# Engineering a nanobody against a Halomonas META domain-containing protein

The binding site on this Halomonas META domain-containing protein poses a problem of mixed chemistry. Its strands carry leucine, valine and phenylalanine alongside charged residues, and the surrounding loops add further acids and arginines. A binder must cover the nonpolar surface while offering partners to the polar groups it screens from water.

Target sequence: MLAACSSAPKDTAETPVADDAKLYGPVVGERWNLLLVGTNERLSLPETPFFRIGKDGRVSGHDGCNRFTGRVQLGDNERIAFSELASTRMACPDQESVQRVTAMLENAYRYLIDHDRLVFFGPDSRVLGGWRQAN

Starting nanobody: EVQLQESGGGLVQAGGSLRLSCAASGRTSSIIAMGWFRQAPGKEREFVAEIRWDGGRTYYADSVKGRFTISRDNAKNTVYLQMNSLKPEDTAVYYCAALKRGEIPQFYWGQGTQVTVSS

Co-folded model of the target and the binder:
């Protein structure tokens, strides 16, 4: 039996405008290294926490002990929201500090970039912490 | 350090207007934004309006858009909040805040001025 006739069409129903939506702006694409929690607290973790936001709305990075991934949404007026943060499970001697890093991201509501500094604010505009752009 | 002095609060009937002022003094050279927050009794402090020093971009909470206007005097470290069409739910202590550049930017706060809107 030699008939390998396939008539299965490809999916063709695409919305022309919405299919190419990507994140952009100064927060996207750069690596951000943690400087402070709050306005003045340095953490002592095995690795410096960092993250990068991709154009596809995904975030990846390191929470100081473990790598993590998640999602991010950007909106008007420097609105930001992280969600679905999930990490690897390597042993970590300071889970409290790691949870402070992840809580900062989970509570981020608005950001500000001033030169190579990124600040996250909560919904009440309290400073949650700050990051420095890597070279 | 930076000090912030609010003025212009008071009692006003619903539908009325008030203009708040906030003057920054002391170490002001690194201010990158100023703004207003408010706190009603029994509620958390909430953002109202902000103006950036570089470029003058303004930001507003949804609850005040179209009614409140933040502005600055470019020759002074002073911001204003023009509050029009006031409602009883605008009743709160209004705090001036200045955002200063540093290792990370951080806010400095005024002592607050009371705004009371009667029905």
């Amino acid at each position: 039996m030699l008939a390998a006739c396939s008539s299965a069409p490809k999916d063709t129903a695409e919305t022309p405008v919405a299919d190419d939506a990507k994140l952009y702006g100064p927060v996207v694409g750069e690596r951000w290294n943690l400087l402070l929690v709050g306005t003045n607290e340095r953490l002592s973790l095995p690795e410096t926490p960092f993250f990068r936001i991709g154009k596809d709305g995904r975030v990846s990075g390191h929470d100081g002990c473990n790598r993590f991934t998640g999602r991010v949404q950007l909106g008007d007026n420097e609105r930001i929201a992280f969600s679905e943060l999930a990490s690897t499970r390597m042993a970590c001697p300071d889970q409290e500090s790691v949870q402070r890093v992840t809580a900062m991201l989970e509570n981020a509501y608005r950001y500000l970039i001033d030169h190579d500094r990124l600040v996250f604010f909560g919904p009440d505009s309290r400073v949650l912490g700050g990051w420095r752009q890597a070279n | 350090e930076v000090q912030l002095q609010e003025s212009g609060g008071g009692l006003v009937q619903a539908g009325g207007s008030l203009r708040l002022s906030c003057a920054a003094s002391g170490r002001t050279s690194s201010i990158i934004a100023m703004g207003w927050f408010r706190q009603a009794p029994g509620k958390e402090r909430e953002f109202v309006a902000e103006i950036r020093w570089d470029g003058g971009r303004t930001y507003y909470a949804d609850s005040v858009k179209g009614r409140f206007t933040i502005s600055r005097d470019n020759a002074k470290n002073t911001v204003y909040l023009q509050m029009n069409s006031l409602k009883p739910e605008d009743t709160a202590v209004y705090y001036c805040a200045a955002l200063k550049r540093g290792e990370i930017p951080q806010f400095y706060w005024g002592q607050g001025t009371q705004v009371t809107v009667s029905s």

All structures and outcomes described here are computed predictions, and none is a laboratory measurement. Numbering runs sequentially along each chain, without an antibody scheme, and residues belong to the nanobody unless marked as the target's. Each trial modifies the baseline, the best design up to that point.

1. The first variant combines A33S, D54S and F107R, and its predicted binding is stronger than that of the starting design. In CDR3, F107 lies against target F121 and V127. Arginine keeps the former contact and adds a hydrogen bond to the backbone of target S125. Positions 33 in CDR1 and 54 in CDR2 make no lasting contact before or after. The new bond may help, but no substitution can be credited separately. All three enter the baseline.

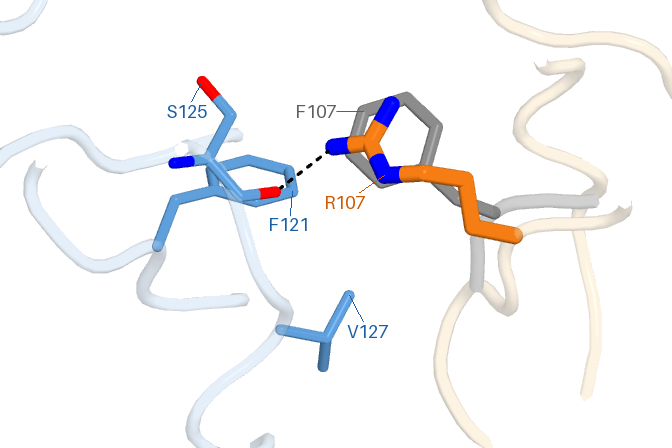
F107R is shown with target F121, S125 and V127, with the old side chain in gray, the new one in orange and target residues in blue. Here and below, any dashes link polar atoms that lie close in one sampled model; the discussion ignores those that don't recur across predictions.

2. Once P105G is introduced, the modelled interaction weakens sharply. This CDR3 proline rests on target V119, a strand residue, whereas the glycine variant cannot be placed reliably on the target. Losing the ring probably both removes nonpolar contact and loosens the loop.

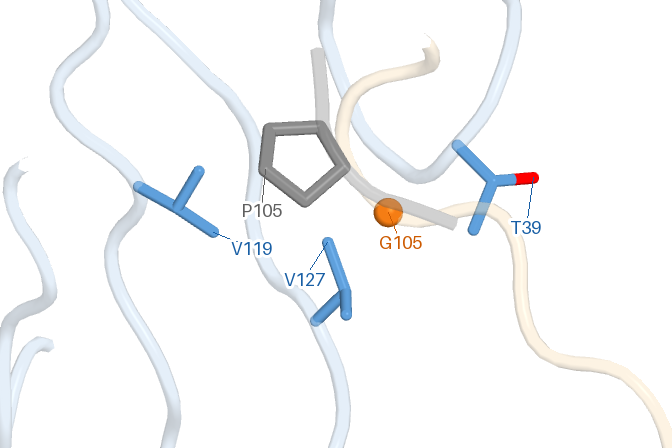
P105G is shown with target T39, V119 and V127.

3. In the prediction, P105H also appears to compromise binding severely. No dependable bound arrangement emerges. Histidine is larger and more polar than proline and lacks its backbone constraint, so it may suit neither the loop nor the surface at target V119. Proline stays.

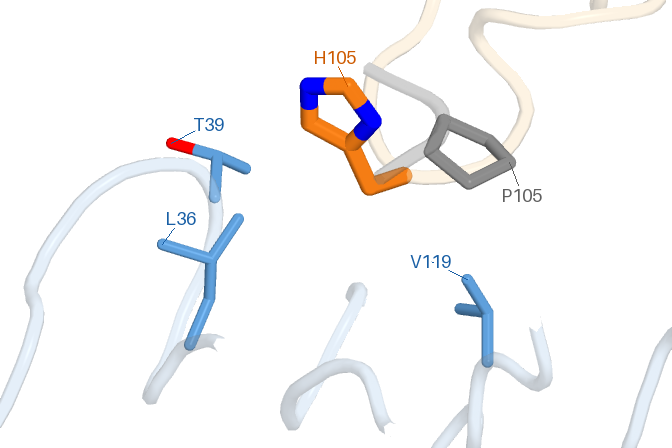
P105H is shown with target L36, T39 and V119.

4. For the variant carrying S33A, P105V and R107Y, computed binding is far weaker than the baseline's. V105 meets target L112 and D114 instead of V119, while I104 leaves target L35 and picks up target V119. Y107 exchanges the bond to target S125 for one to target R110, and position 33 remains out of contact. CDR3 seems to have shifted, though the responsible substitution is uncertain. None is kept.

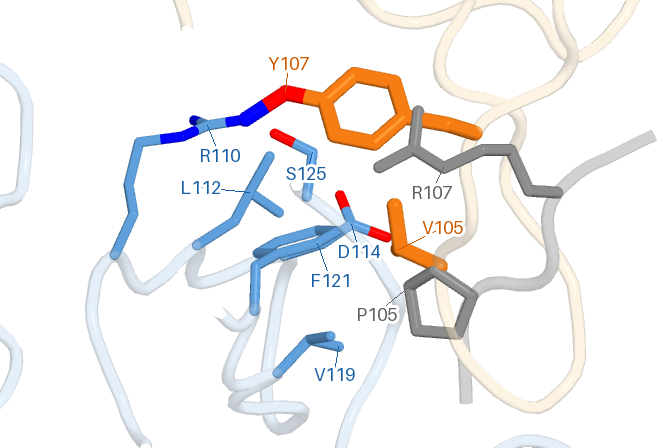
R107Y and P105V are shown with target R110, L112, D114, V119, F121 and S125.

5. With I104W in place, the predicted interaction weakens greatly. The CDR3 isoleucine fits against target L35, L36, G129 and G130. Tryptophan spreads onto target T39, R117 and V119, but neighbouring E103 loses its contact with target L36 and its salt bridge to target R42. The bulky ring probably displaces the loop, and I104 is retained.

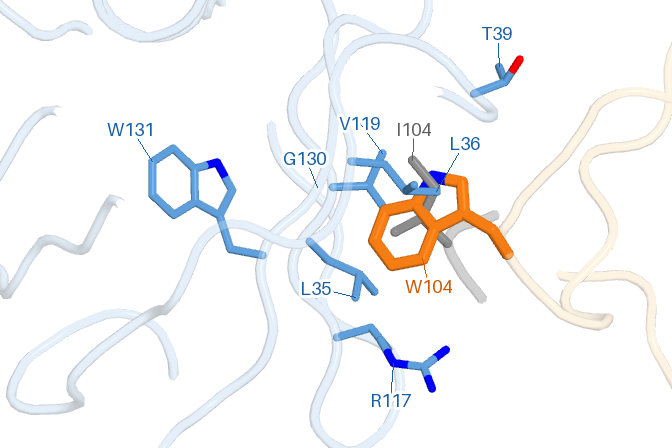
I104W is shown among target L35, L36, T39, R117, V119 and G130.

6. According to the calculation, I32D appears to undermine binding badly. In CDR1, I32 leans against target D114, and the variant has no trustworthy bound position. Aspartate would put one negative charge beside another while removing nonpolar bulk, a plausible double penalty. The baseline is unchanged.

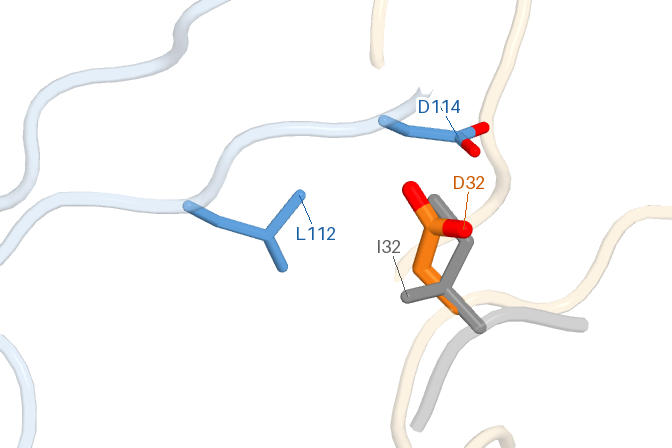
I32D is shown beside target L112 and D114.

7. The I32A, S54D and E103Y variant is expected to bind much more weakly than the baseline. It shortens the side chain facing target D114 and removes the CDR3 carboxylate that pairs with target R42. Position 54 has no stable contact to lose. Without a reliable complex, the damage cannot be apportioned, and the set is discarded.

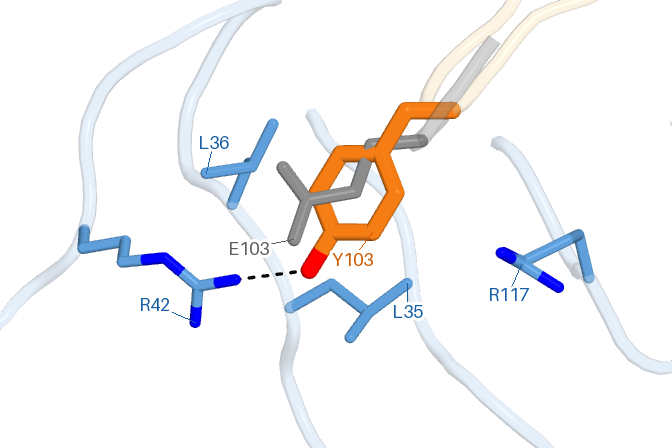
E103Y is shown with target L35, L36, R42 and R117.

8. Once E50Q, R52K and E103T are introduced, the computed interaction weakens steeply. In the baseline, CDR2 residues E50 and R52 form salt bridges with target R110 and E78 respectively, as E103 does with target R42. Neutralizing both glutamates may explain the result, but the variant's placement is too uncertain to tell. The original residues remain.

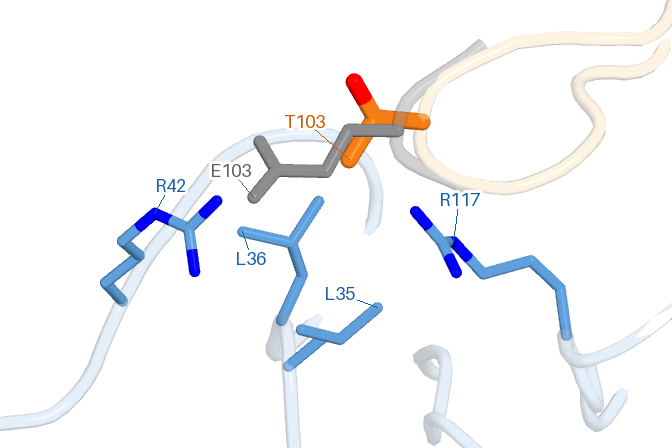
E103T is shown with target L35, L36, R42 and R117.

9. Together, R52F, P105V and R107L appear to reduce predicted binding. F52 still touches target L112 but cannot pair with target E78. V105 contacts target V119 and V127, L107 makes no persistent contact, and Q106 leaves target T39. Added nonpolar character seemingly fails to repay the lost polar bonds, and the combination is dropped.

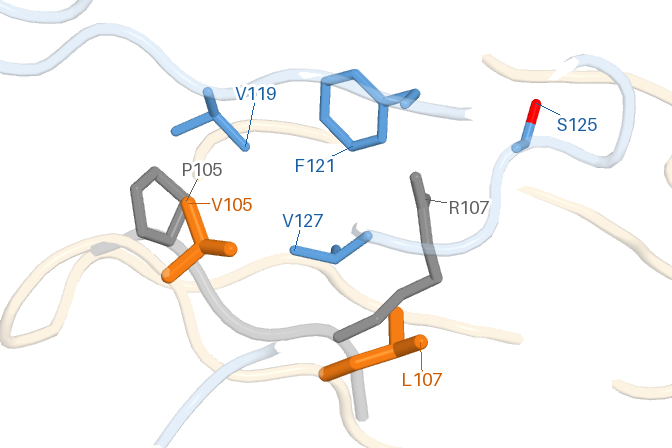
P105V and R107L are shown with target V119, F121, S125 and V127.

10. The E50W variant has far weaker modelled binding than the baseline. It gives up the salt bridge to target R110, and no convincing complex is found. Loss of the charge is a likely cause, perhaps compounded by crowding from the indole ring. E50 stays.

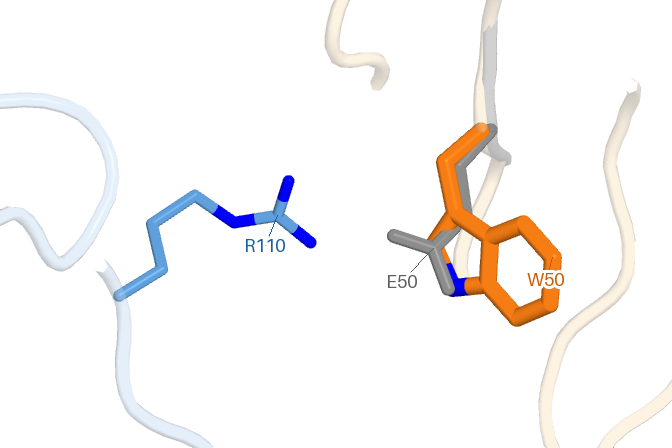
E50W is shown near target R110, with the variant superimposed on the baseline's pose.

11. Once G55D is introduced, the predicted interaction strengthens. Neither residue at this CDR2 position contacts the target steadily, yet R57 gains a salt bridge to target E78, and R107 gains a further hydrogen bond to target S125. Aspartate may act indirectly by orienting R57 or its loop, although the contacts do not establish how. G55D joins the baseline.

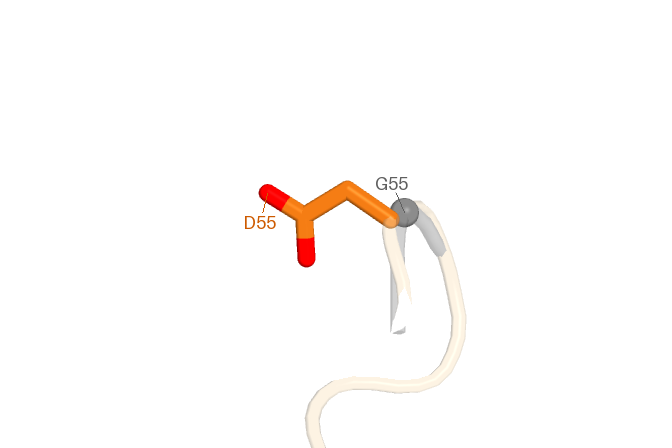
G55D is shown alone, with no target residue near enough to draw.

12. As modelled, Y59H appears to compromise binding. The CDR2 tyrosine lies along target N77, E78 and R110 and hydrogen-bonds to that glutamate. Histidine keeps only the contact with target N77, presumably because its shorter side chain cannot span the same distance. Tyrosine is retained.

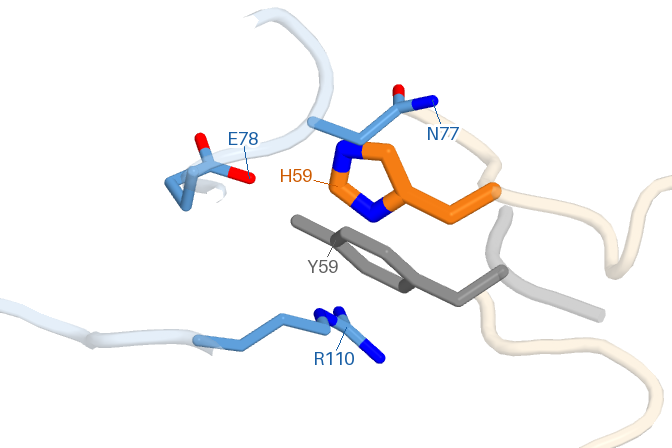
Y59H is shown with target N77, E78 and R110.

13. For the I104N variant, expected binding is weaker than the baseline's. Asparagine abandons the patch at target L35, L36, G129 and G130 for target N40. P105 gains contacts, but E103 loses its contact with target L36 and its backbone hydrogen bond to target R117. Taken with I104W, this suggests that the patch suits a medium-sized nonpolar side chain, so isoleucine remains.

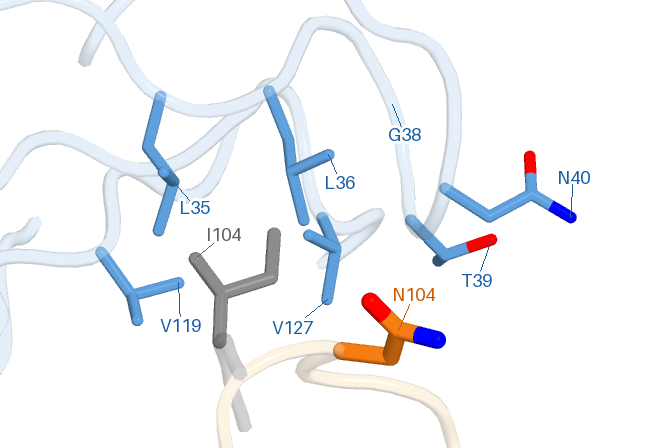
I104N is shown with target L35, L36, T39 and N40.

14. After Q106R is introduced, the computed interaction weakens markedly. The CDR3 glutamine sits against target T39, which arginine only grazes. G102 and I104 gain backbone hydrogen bonds to target R117, but E103 separates from target L36 and R42. A long, positive side chain may rearrange the loop on this arginine-rich surface. Q106 is kept.

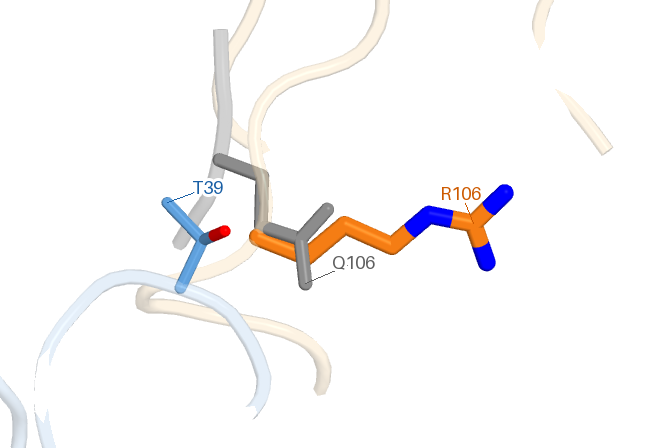
Q106R is shown beside target T39.

15. In the calculation, E50D appears to impair binding. The salt bridge to target R110 disappears, and R107 loses a hydrogen bond to target S125. Aspartate has glutamate's charge but is one methylene shorter, which suggests that reach matters as well as charge. The baseline keeps glutamate.

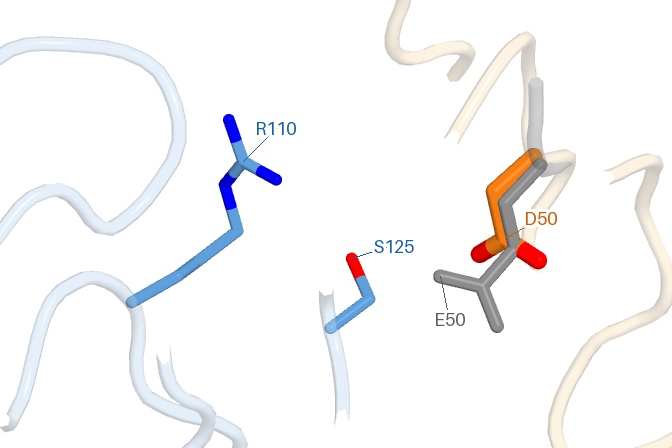
E50D is shown with target R110 and S125.

16. The R107W variant has stronger predicted binding than the baseline. Arginine hydrogen-bonds to target S125 but holds its positive charge near target R110. Tryptophan, a neutral donor, preserves the bond to that serine's backbone, though not the additional one. Relief of repulsion plausibly explains the gain, and R107W enters the baseline.

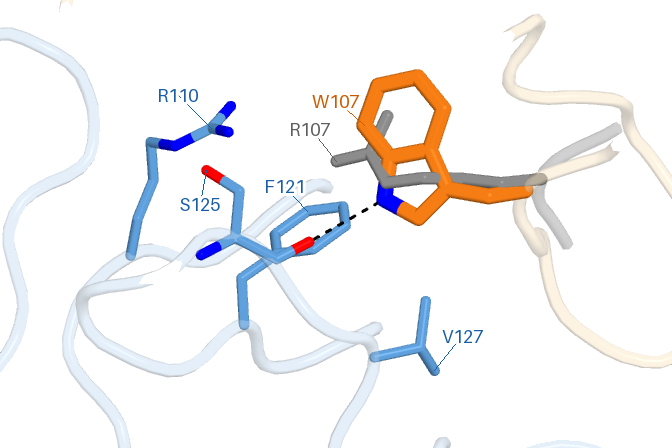
R107W is shown with target R110, F121, S125 and V127.

17. Once I32A is introduced by itself, the modelled interaction weakens drastically. Alanine no longer reaches target D114. Elsewhere, framework E44 and R57 lose their salt bridges to target R126 and E78, and I104 parts from target G129. Since a neutral replacement is costly too, the bulk of I32 probably helps seat the whole nanobody. Isoleucine stays.

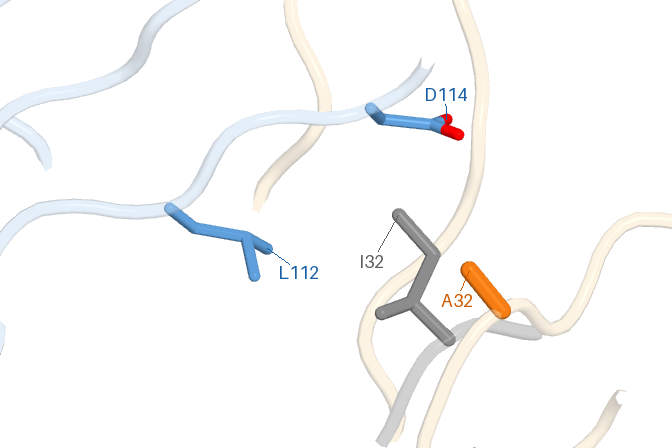
I32A is shown beside target L112 and D114.

18. In combination, R52H, E103Y and P105I appear to cut predicted binding severely. H52 touches target L112 but lacks the salt bridge to target E78, and Y103 merely brushes target L36 and R42. I105 contacts target R117 and V119, while I104 slips off target L35, G129 and G130. Lost charge pairs and a displaced loop may both contribute, despite a new hydrogen bond from R101 to target H115. None of the three is adopted.

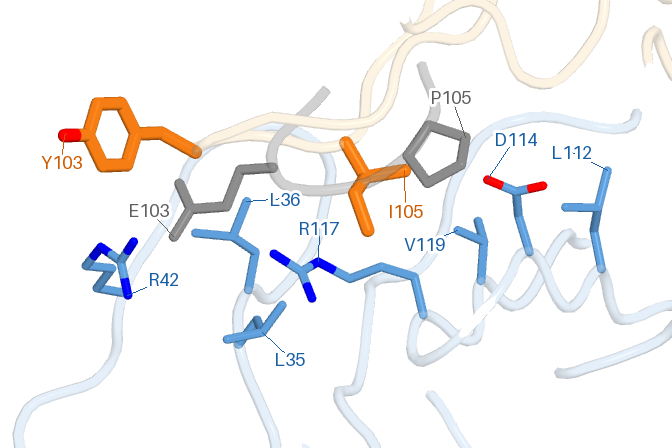
P105I and E103Y are shown with target L35, L36, R42, R117 and V119.

The best design is that of trial 16. It differs from the start by A33S, D54S, G55D and F107W, is predicted to bind far more strongly, and has a confidently modelled interface.

Final nanobody: EVQLQESGGGLVQAGGSLRLSCAASGRTSSIISMGWFRQAPGKEREFVAEIRWSDGRTYYADSVKGRFTISRDNAKNTVYLQMNSLKPEDTAVYYCAALKRGEIPQWYWGQGTQVTVSS

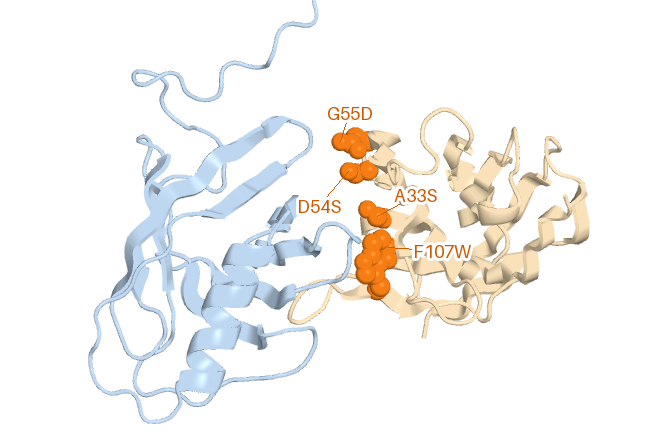
The final complex is shown with the target in pale blue, the nanobody in pale orange and the altered side chains as orange spheres.

Against this target, the predictions favor compact nonpolar contacts flanked by well-placed charges. In CDR3, they favor isoleucine at 104 over target L35 and L36, proline at 105 on target V119, glutamine at 106 beside target T39, and tryptophan at 107 as an uncharged donor to target S125. In CDR1, position 32 appears to need the bulk of isoleucine.

Around these contacts, the preferred design has a full-length glutamate at 50 for target R110, tyrosine at 59 for target E78, and aspartate at 55 as indirect support. It also pairs R52 with target E78 and E103 with target R42, although both positions are varied only in combinations. The salt bridges of E44, R57 and R101 are not tested by substitution.

The predictions disfavor shortening the side chains at 32, 50 or 59, replacing P105, putting a bulky or polar residue at 104, and introducing arginine at 106. New contacts at one position are worth little when they cost its neighbours theirs.